Biochemist: What chemical problem does this site on dTDP-4-dehydrorhamnose 3,5-epimerase, from Pseudomonadota, pose for an antibody?

Structural biologist: It is mixed. Charged residues of both signs (E3, D122, R75 and K76) sit near greasy ones (I6, L123 and M131), with the polar loop residues T54, Q55 and N77 between them. A binder must pair charges, satisfy polar groups and still cover nonpolar surface. Everything we discuss, structures and outcomes alike, is a structural model's prediction: plausible, but not verified by experiment.

Biochemist: Here are the sequences, with residues counted sequentially along each chain.

Target: MIEGVIKTDLTIVPMNTGSILHAYLKTQNAHIDIQEIYFSTIQHESIRAWKCHTQMTINLSVVSGSIKIAMIDGRKNSTSYLSIDEIILSQSPYFRLTIPPGIWYGFLGLTSPDSIICNIADLAHDPKEIMRKDYNDFDYTF

Starting antibody: VH: QVQLQQPGAELVKPGASVKVSCKASGYTFTEYLTYWVKQRPGQGLEWIGRISGDNGKTNYNQKFKGKATLTVDKSSSTAYMQLSSLTSEDSAVYYCAISNPYIYGTMEYWGQGTSVTVSS VL: DIVMTQSQKFMSTSVGDRVSVTCKASQNVLAFLAWYQQKPGQSPKALIYSATRRLSGVPDRFTGSGSGTDFTLTISNVQSEDLAEYFCQQFYDATSTFGAGTKLELK

This is the structural model for those sequences.
Amino acid sequence: MIEGVIKTDLTIVPMNTGSILHAYLKTQNAHIDIQEIYFSTIQHESIRAWKCHTQMTINLSVVSGSIKIAMIDGRKNSTSYLSIDEIILSQSPYFRLTIPPGIWYGFLGLTSPDSIICNIADLAHDPKEIMRKDYNDFDYTF
Amino acid sequence: QVQLQQPGAELVKPGASVKVSCKASGYTFTEYLTYWVKQRPGQGLEWIGRISGDNGKTNYNQKFKGKATLTVDKSSSTAYMQLSSLTSEDSAVYYCAISNPYIYGTMEYWGQGTSVTVSS
Amino acid sequence: DIVMTQSQKFMSTSVGDRVSVTCKASQNVLAFLAWYQQKPGQSPKALIYSATRRLSGVPDRFTGSGSGTDFTLTISNVQSEDLAEYFCQQFYDATSTFGAGTKLELK
Repeated sequence: MIEGVIKTDLTIVPMNTGSILHAYLKTQNAHIDIQEIYFSTIQHESIRAWKCHTQMTINLSVVSGSIKIAMIDGRKNSTSYLSIDEIILSQSPYFRLTIPPGIWYGFLGLTSPDSIICNIADLAHDPKEIMRKDYNDFDYTF
Repeated sequence: QVQLQQPGAELVKPGASVKVSCKASGYTFTEYLTYWVKQRPGQGLEWIGRISGDNGKTNYNQKFKGKATLTVDKSSSTAYMQLSSLTSEDSAVYYCAISNPYIYGTMEYWGQGTSVTVSS
Repeated sequence: DIVMTQSQKFMSTSVGDRVSVTCKASQNVLAFLAWYQQKPGQSPKALIYSATRRLSGVPDRFTGSGSGTDFTLTISNVQSEDLAEYFCQQFYDATSTFGAGTKLELK
């Protein structure tokens, strides 16, 4: 596991008519200073890579469908510098993945219809803190 | 409440070793990195190194390799720093500190410091 | 190692003033910079992370700015409790380093 990346188990409460997917509870997550919550979608077999935040910590969960997230540790100060991790996010298992600044990440959509990703961000969108690379700029294949 | 408890003072002889403890409470020890910082009187701060509470992996400042050894005990939520072959140059206050996992790299919570005195 | 230079060792100020503490990195550290406050006999206290972001409980009068190599901690409306020593720290490189500190003193 890349240093500082955290998996936090989340609760799904099943009901006769559907389910309640818990995303955030302040008493368990007071250290997340929420500045923005947004949902994004990704199509089956589509790739969205690579992004790296220099200031934002992102907190990702998949509320519908399934994705593979790839992470490449760009932090020279890390014991996992240049390490690569892959994690599947879905409702089964259902968890939040916390990714600190300095880690390159990308998504592969694994299911149809479109997968839905929730981000609970501790910084509002700011292009000045975001670094980007083309998919082929790293020697990595989903 | 996050707390890092360190002994207040250690008096040691030249050539000996000392092991400084940092007992953690109020957070999940295995999710955090523990950092060690040296401060001599009237001088700035020197980063010694850090250790993972989960797997004990370390990163050292090159200047402190061979001088400092960092370890953790998960069962007691305690980090340790051993200083070996002590000289007067090692007399300083030593802090343990942790980074919040969501603000990686910044030492948000600090112990009160351990004053290590090396006297002949 | 990346050298962090705080060119002013001492700065004199008065309550109510606006003061700026500077820190220069010998190499680009992006936004991987923190600021700390230390009062005599106390542990350092983190003020700013990621160059510009205040930690919880830090007063609004503390503002971090800069990126790359040039960084500034600005204290507006200085209070008597702000008279302390201030350190910058880079956590970009494999070995983290601190500036030598700037002591803020009452004029």

Biochemist: Start with light T95I, in CDR-L3. What does swapping threonine for isoleucine do?

Structural biologist: Computed binding stays level, so the starting design remains the parent. T95 only grazes the target's N77, and I95 does the same. With so little contact, the side chain probably has little to influence.

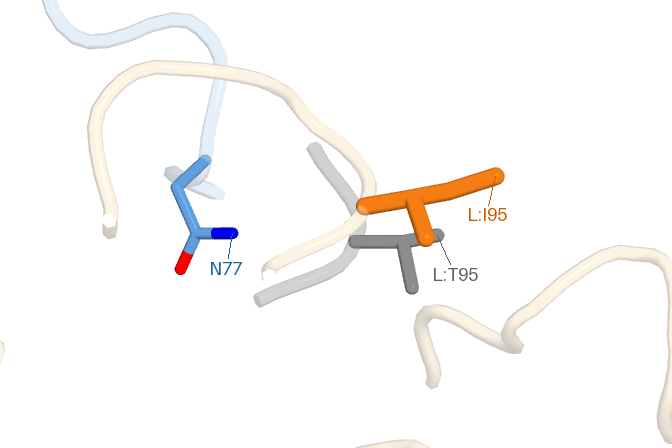
Light T95I beside the target's N77, with the old side chain in gray, the new one in orange and the target in blue. In every panel, a dashed line is a polar contact in that particular model; the text counts only contacts that most of the models share.

Biochemist: Next, heavy N59L, in CDR-H2 near the target's N77 and T79.

Structural biologist: This mutant ranks better and becomes the parent. N59 makes only marginal contact with N77 and T79, whereas L59 packs against N77. Heavy R50 gives up its own packing on N77 but keeps its polar contacts. Leucine's larger nonpolar surface likely covers this spot better than asparagine's amide.

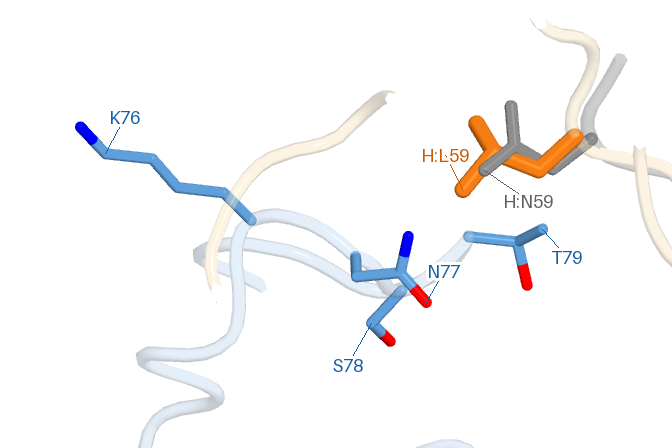
Heavy N59L, with the target's K76, N77, S78 and T79.

Biochemist: In CDR-H3, heavy Y102 packs on the target's I6, H31 and T98 and hydrogen-bonds to H31. What about Y102W?

Structural biologist: It scores below the parent, which stays. W102 still packs on H31 and T98, adds I32 and T57, and its backbone hydrogen-bonds to T57. Heavy P101 also gains packing on G4. What disappears is the contact with I6 and the hydrogen bond to H31. Losing tyrosine's hydroxyl may matter, but with so many contacts gained, the list doesn't fully explain the drop.

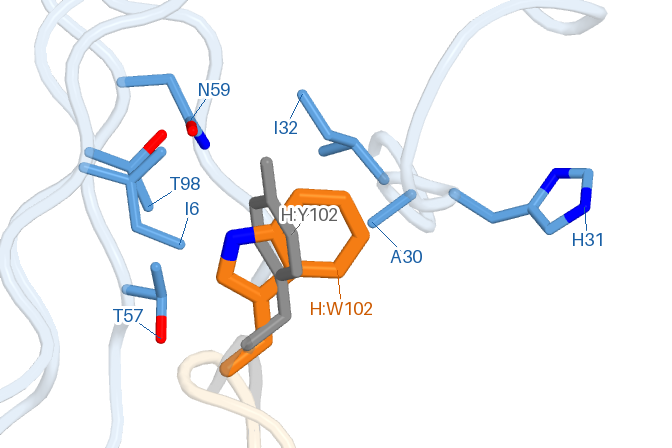
Heavy Y102W, with the target's I6, A30, H31, I32, T57, N59 and T98.

Biochemist: Light Y92, in CDR-L3, packs on the target's K76. Consider Y92L.

Structural biologist: Computed binding goes down, and the parent is unchanged. L92 makes only slight contact with K76 and N77. An aromatic ring can sit favorably against a lysine's positive charge, and leucine has no ring, which may be the reason.

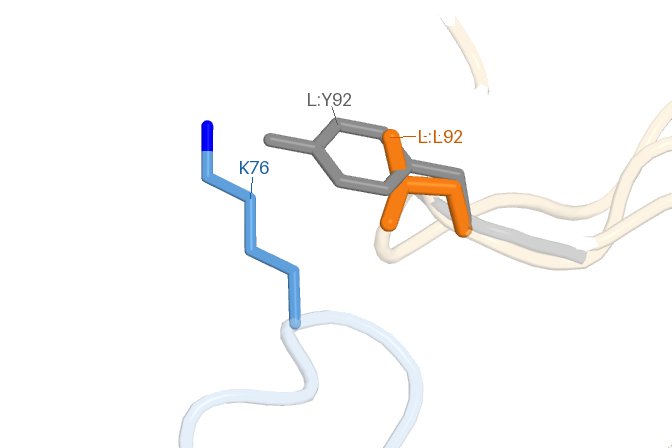
Light Y92L, with the target's K76.

Biochemist: And Y92R at the same position?

Structural biologist: That comes out behind as well, so the parent keeps Y92. R92 also has just a light touch on K76 and N77, although heavy L59 picks up packing on S78. Arginine lacks the aromatic ring too, and it brings a positive charge toward a lysine, so repulsion probably adds to the problem.

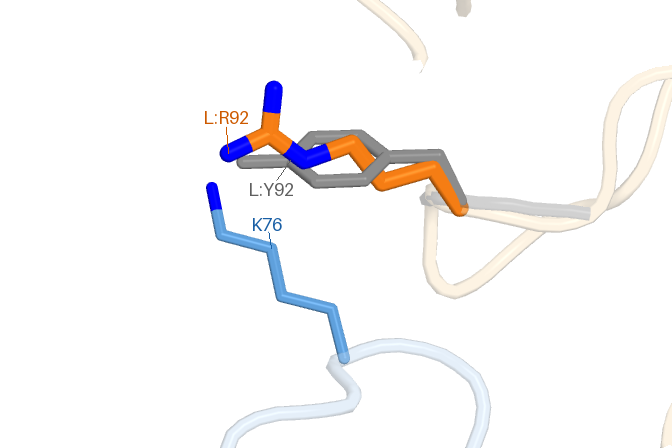
Light Y92R, with the target's K76.

Biochemist: Now a double mutant: heavy Y104H in CDR-H3 with light S96K in CDR-L3.

Structural biologist: It ranks far worse, and the parent stays. Y104 is busy: it packs on the target's E3, R75 and P100, and its side chain hydrogen-bonds to E3 and to the backbone of N77. Light S96 merely brushes N77. The model can't place the double mutant reliably against the target, so there are no new contacts to read. Y104 has more to lose, but the two mutations aren't separated, so neither can be blamed.

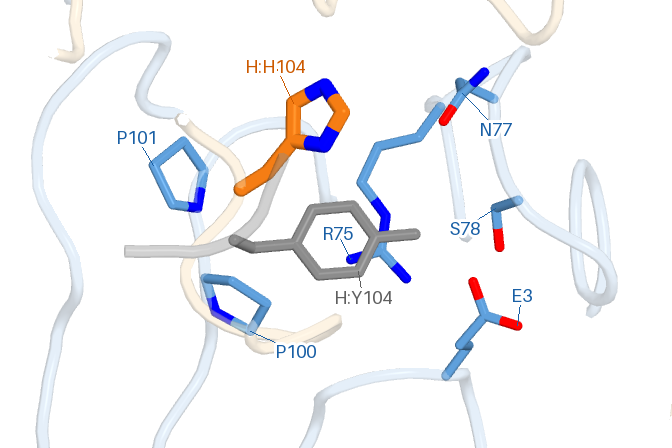
Heavy Y104H, laid onto the earlier design's pose, with the target's E3, R75, N77, S78, P100 and P101.

Biochemist: Light F32, in CDR-L1, packs on the target's T54, P101 and G102. How does F32Y fare?

Structural biologist: The mutant scores below the parent, which carries on. Y32 still packs on T54 but loses P101 and G102. The added hydroxyl makes the ring more polar, which plausibly suits this proline-glycine surface less well.

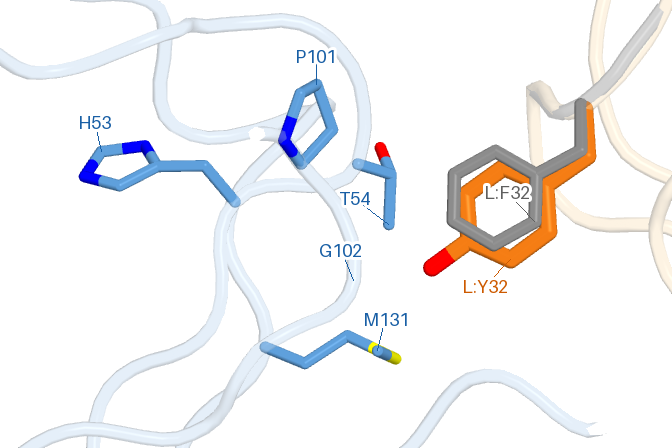
Light F32Y, with the target's H53, T54, P101, G102 and M131.

Biochemist: Light L30, also in CDR-L1, packs on T54 and M131. What if it becomes glycine, L30G?

Structural biologist: It ranks worse, leaving the parent in place. G30 has no lasting contact with the target. Glycine has no side chain with which to cover M131, and that is the likely cost.

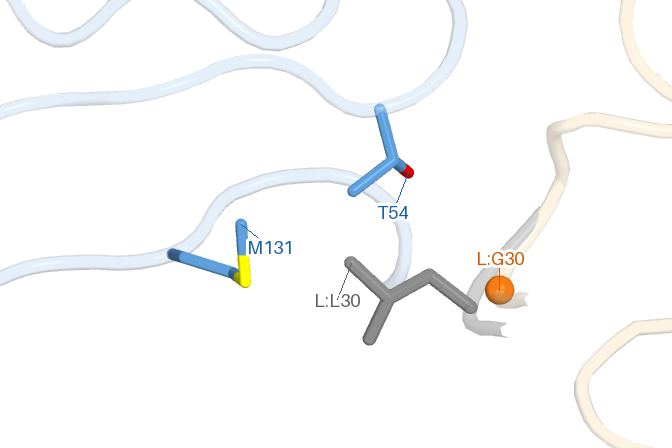
Light L30G, with the target's T54 and M131.

Biochemist: Another pair: heavy D54E in CDR-H2 and light L33F in CDR-L1. Neither parent residue holds a steady contact with the target.

Structural biologist: The double mutant comes out ahead in the prediction and becomes the parent. Yet neither new side chain contacts the target steadily, and light F32 even loses its packing on T54. The contacts don't explain the gain, and nothing tells us which mutation provides it.

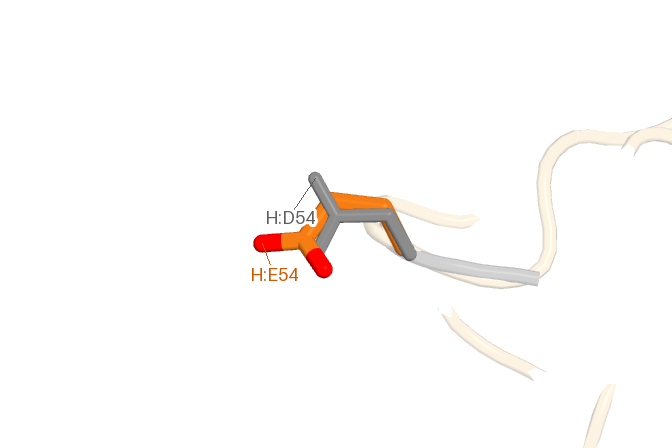
Heavy D54E, with no target residue close enough to be drawn.

Biochemist: Heavy E31N, in CDR-H1, removes a negative charge. Does that register?

Structural biologist: Hardly: it scores on a par with the parent, which stays. Neither E31 nor N31 holds a steady contact with the target. The backbone of heavy Y102 gains a hydrogen bond to T57, with no visible benefit to the ranking.

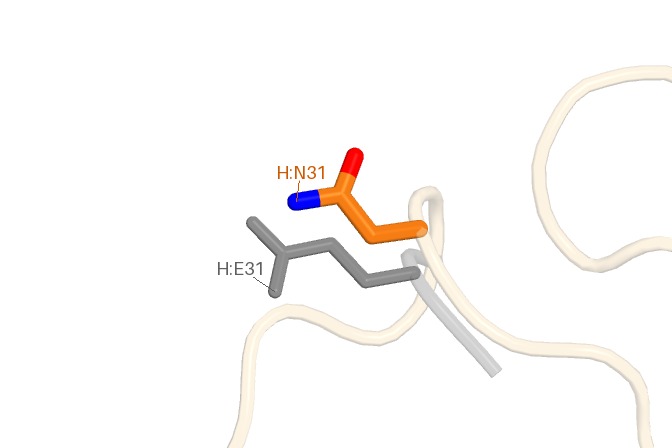
Heavy E31N, with no target residue close enough to be drawn.

Biochemist: Return to heavy 59, where the parent has leucine on the target's N77. What about L59D?

Structural biologist: Computed binding goes down sharply, and the parent keeps L59. D59 has no steady contact with the target, so the packing on N77 is gone. A charged carboxylate is poorly suited to replacing a nonpolar packing contact.

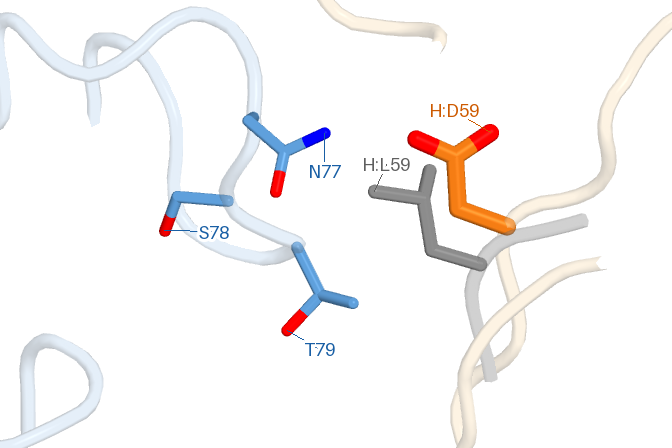
Heavy L59D, with the target's N77, S78 and T79.

Biochemist: Light A31, in CDR-L1, packs on T54 and Q55. Try the much longer A31R.

Structural biologist: That falls far behind the parent, which is retained. R31 keeps Q55, loses T54 and reaches the target's E129. Even a neighbor of opposite charge doesn't rescue it; arginine's bulk is probably hard to accommodate where alanine fits.

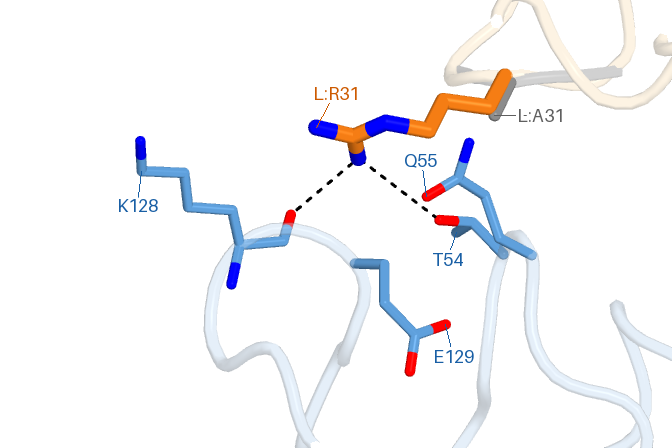
Light A31R, with the target's T54, Q55, K128 and E129.

Biochemist: Next, heavy L33S in CDR-H1 together with light F91Y in CDR-L3. L33 packs on the target's E3, and F91 only skims N77.

Structural biologist: The pair ranks worse, so the parent stands. S33 exchanges packing on E3 for a hydrogen bond to it, Y91 touches N77 as lightly as before, and light F32 regains packing on T54. Losing leucine's nonpolar surface could contribute, but the mutations come together and the cause stays open.

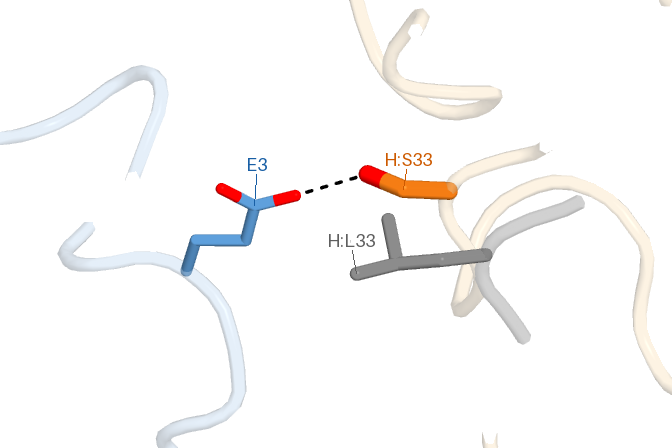
Heavy L33S, with the target's E3.

Biochemist: Heavy R50, in CDR-H2, forms a salt bridge with E3 and hydrogen-bonds to N77's side chain and backbone. What happens with R50F?

Structural biologist: This mutant scores above the parent and replaces it. F50 gives up the salt bridge and both hydrogen bonds, and packs on E3, N77 and T79 instead. Arginine must shed water to make its polar contacts, so broad packing by an uncharged ring may be the better bargain here.

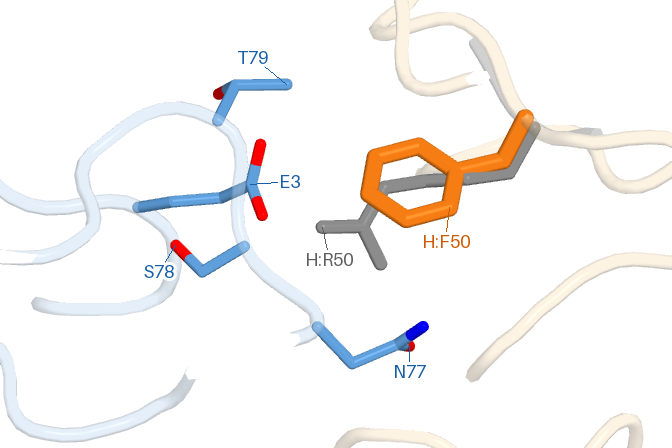
Heavy R50F, with the target's E3, N77, S78 and T79.

Biochemist: Finally, light F32L. In the current parent, F32 packs on P101 and G102.

Structural biologist: It ranks far worse, and the parent remains. L32 loses both contacts and only glances T54. Elsewhere, light S50 loses packing on Q55 and light R53 loses packing on L123. Leucine is smaller than phenylalanine and has no flat ring, so it likely covers the proline-glycine surface less well.

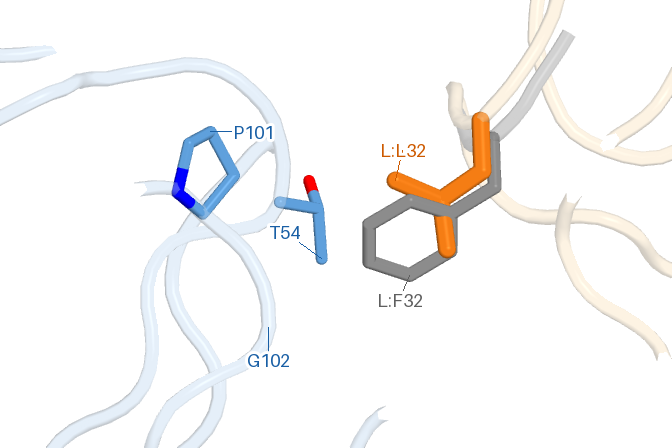
Light F32L, with the target's T54, P101 and G102.

Biochemist: Which design stands at the end?

Structural biologist: The R50F mutant, which also carries heavy N59L and D54E and light L33F. It ranks far better than the starting antibody, with a confidently predicted interface.

Final antibody: VH: QVQLQQPGAELVKPGASVKVSCKASGYTFTEYLTYWVKQRPGQGLEWIGFISGENGKTLYNQKFKGKATLTVDKSSSTAYMQLSSLTSEDSAVYYCAISNPYIYGTMEYWGQGTSVTVSS VL: DIVMTQSQKFMSTSVGDRVSVTCKASQNVLAFFAWYQQKPGQSPKALIYSATRRLSGVPDRFTGSGSGTDFTLTISNVQSEDLAEYFCQQFYDATSTFGAGTKLELK

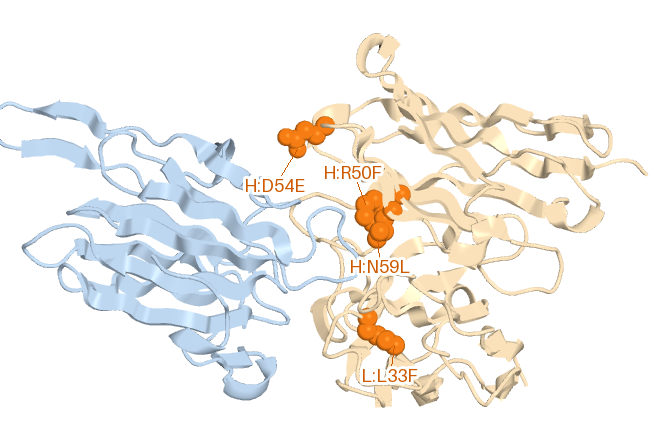
The whole final complex, target in pale blue and binder in pale orange, with the side chains that differ from the start as orange spheres.

Biochemist: So what does this target want from a binder?

Structural biologist: Around N77, the predictions favor nonpolar packing from the heavy chain: leucine at 59, not asparagine or aspartate, and phenylalanine rather than arginine at 50. At heavy 102, tyrosine ranks above tryptophan.

On the light chain, they favor phenylalanine at 32, over P101 and G102; both tyrosine and leucine rank lower. Position 30 needs a real side chain, such as leucine, near M131, while 31 should stay small. Tyrosine at 92 outranks leucine and arginine, though its packing on K76 is no longer listed in the final design.

Polar contacts still matter. Light R53 pairs with D122, and light S50, T52 and D93 hydrogen-bond to Q55 or N77, but no mutation tests them. Keeping heavy Y104 and L33 looks prudent, though both were changed only alongside another mutation. The gain from D54E with L33F remains unassigned.

Avoid putting a charge where a small or nonpolar side chain already packs, and don't assume that a salt bridge beats good packing.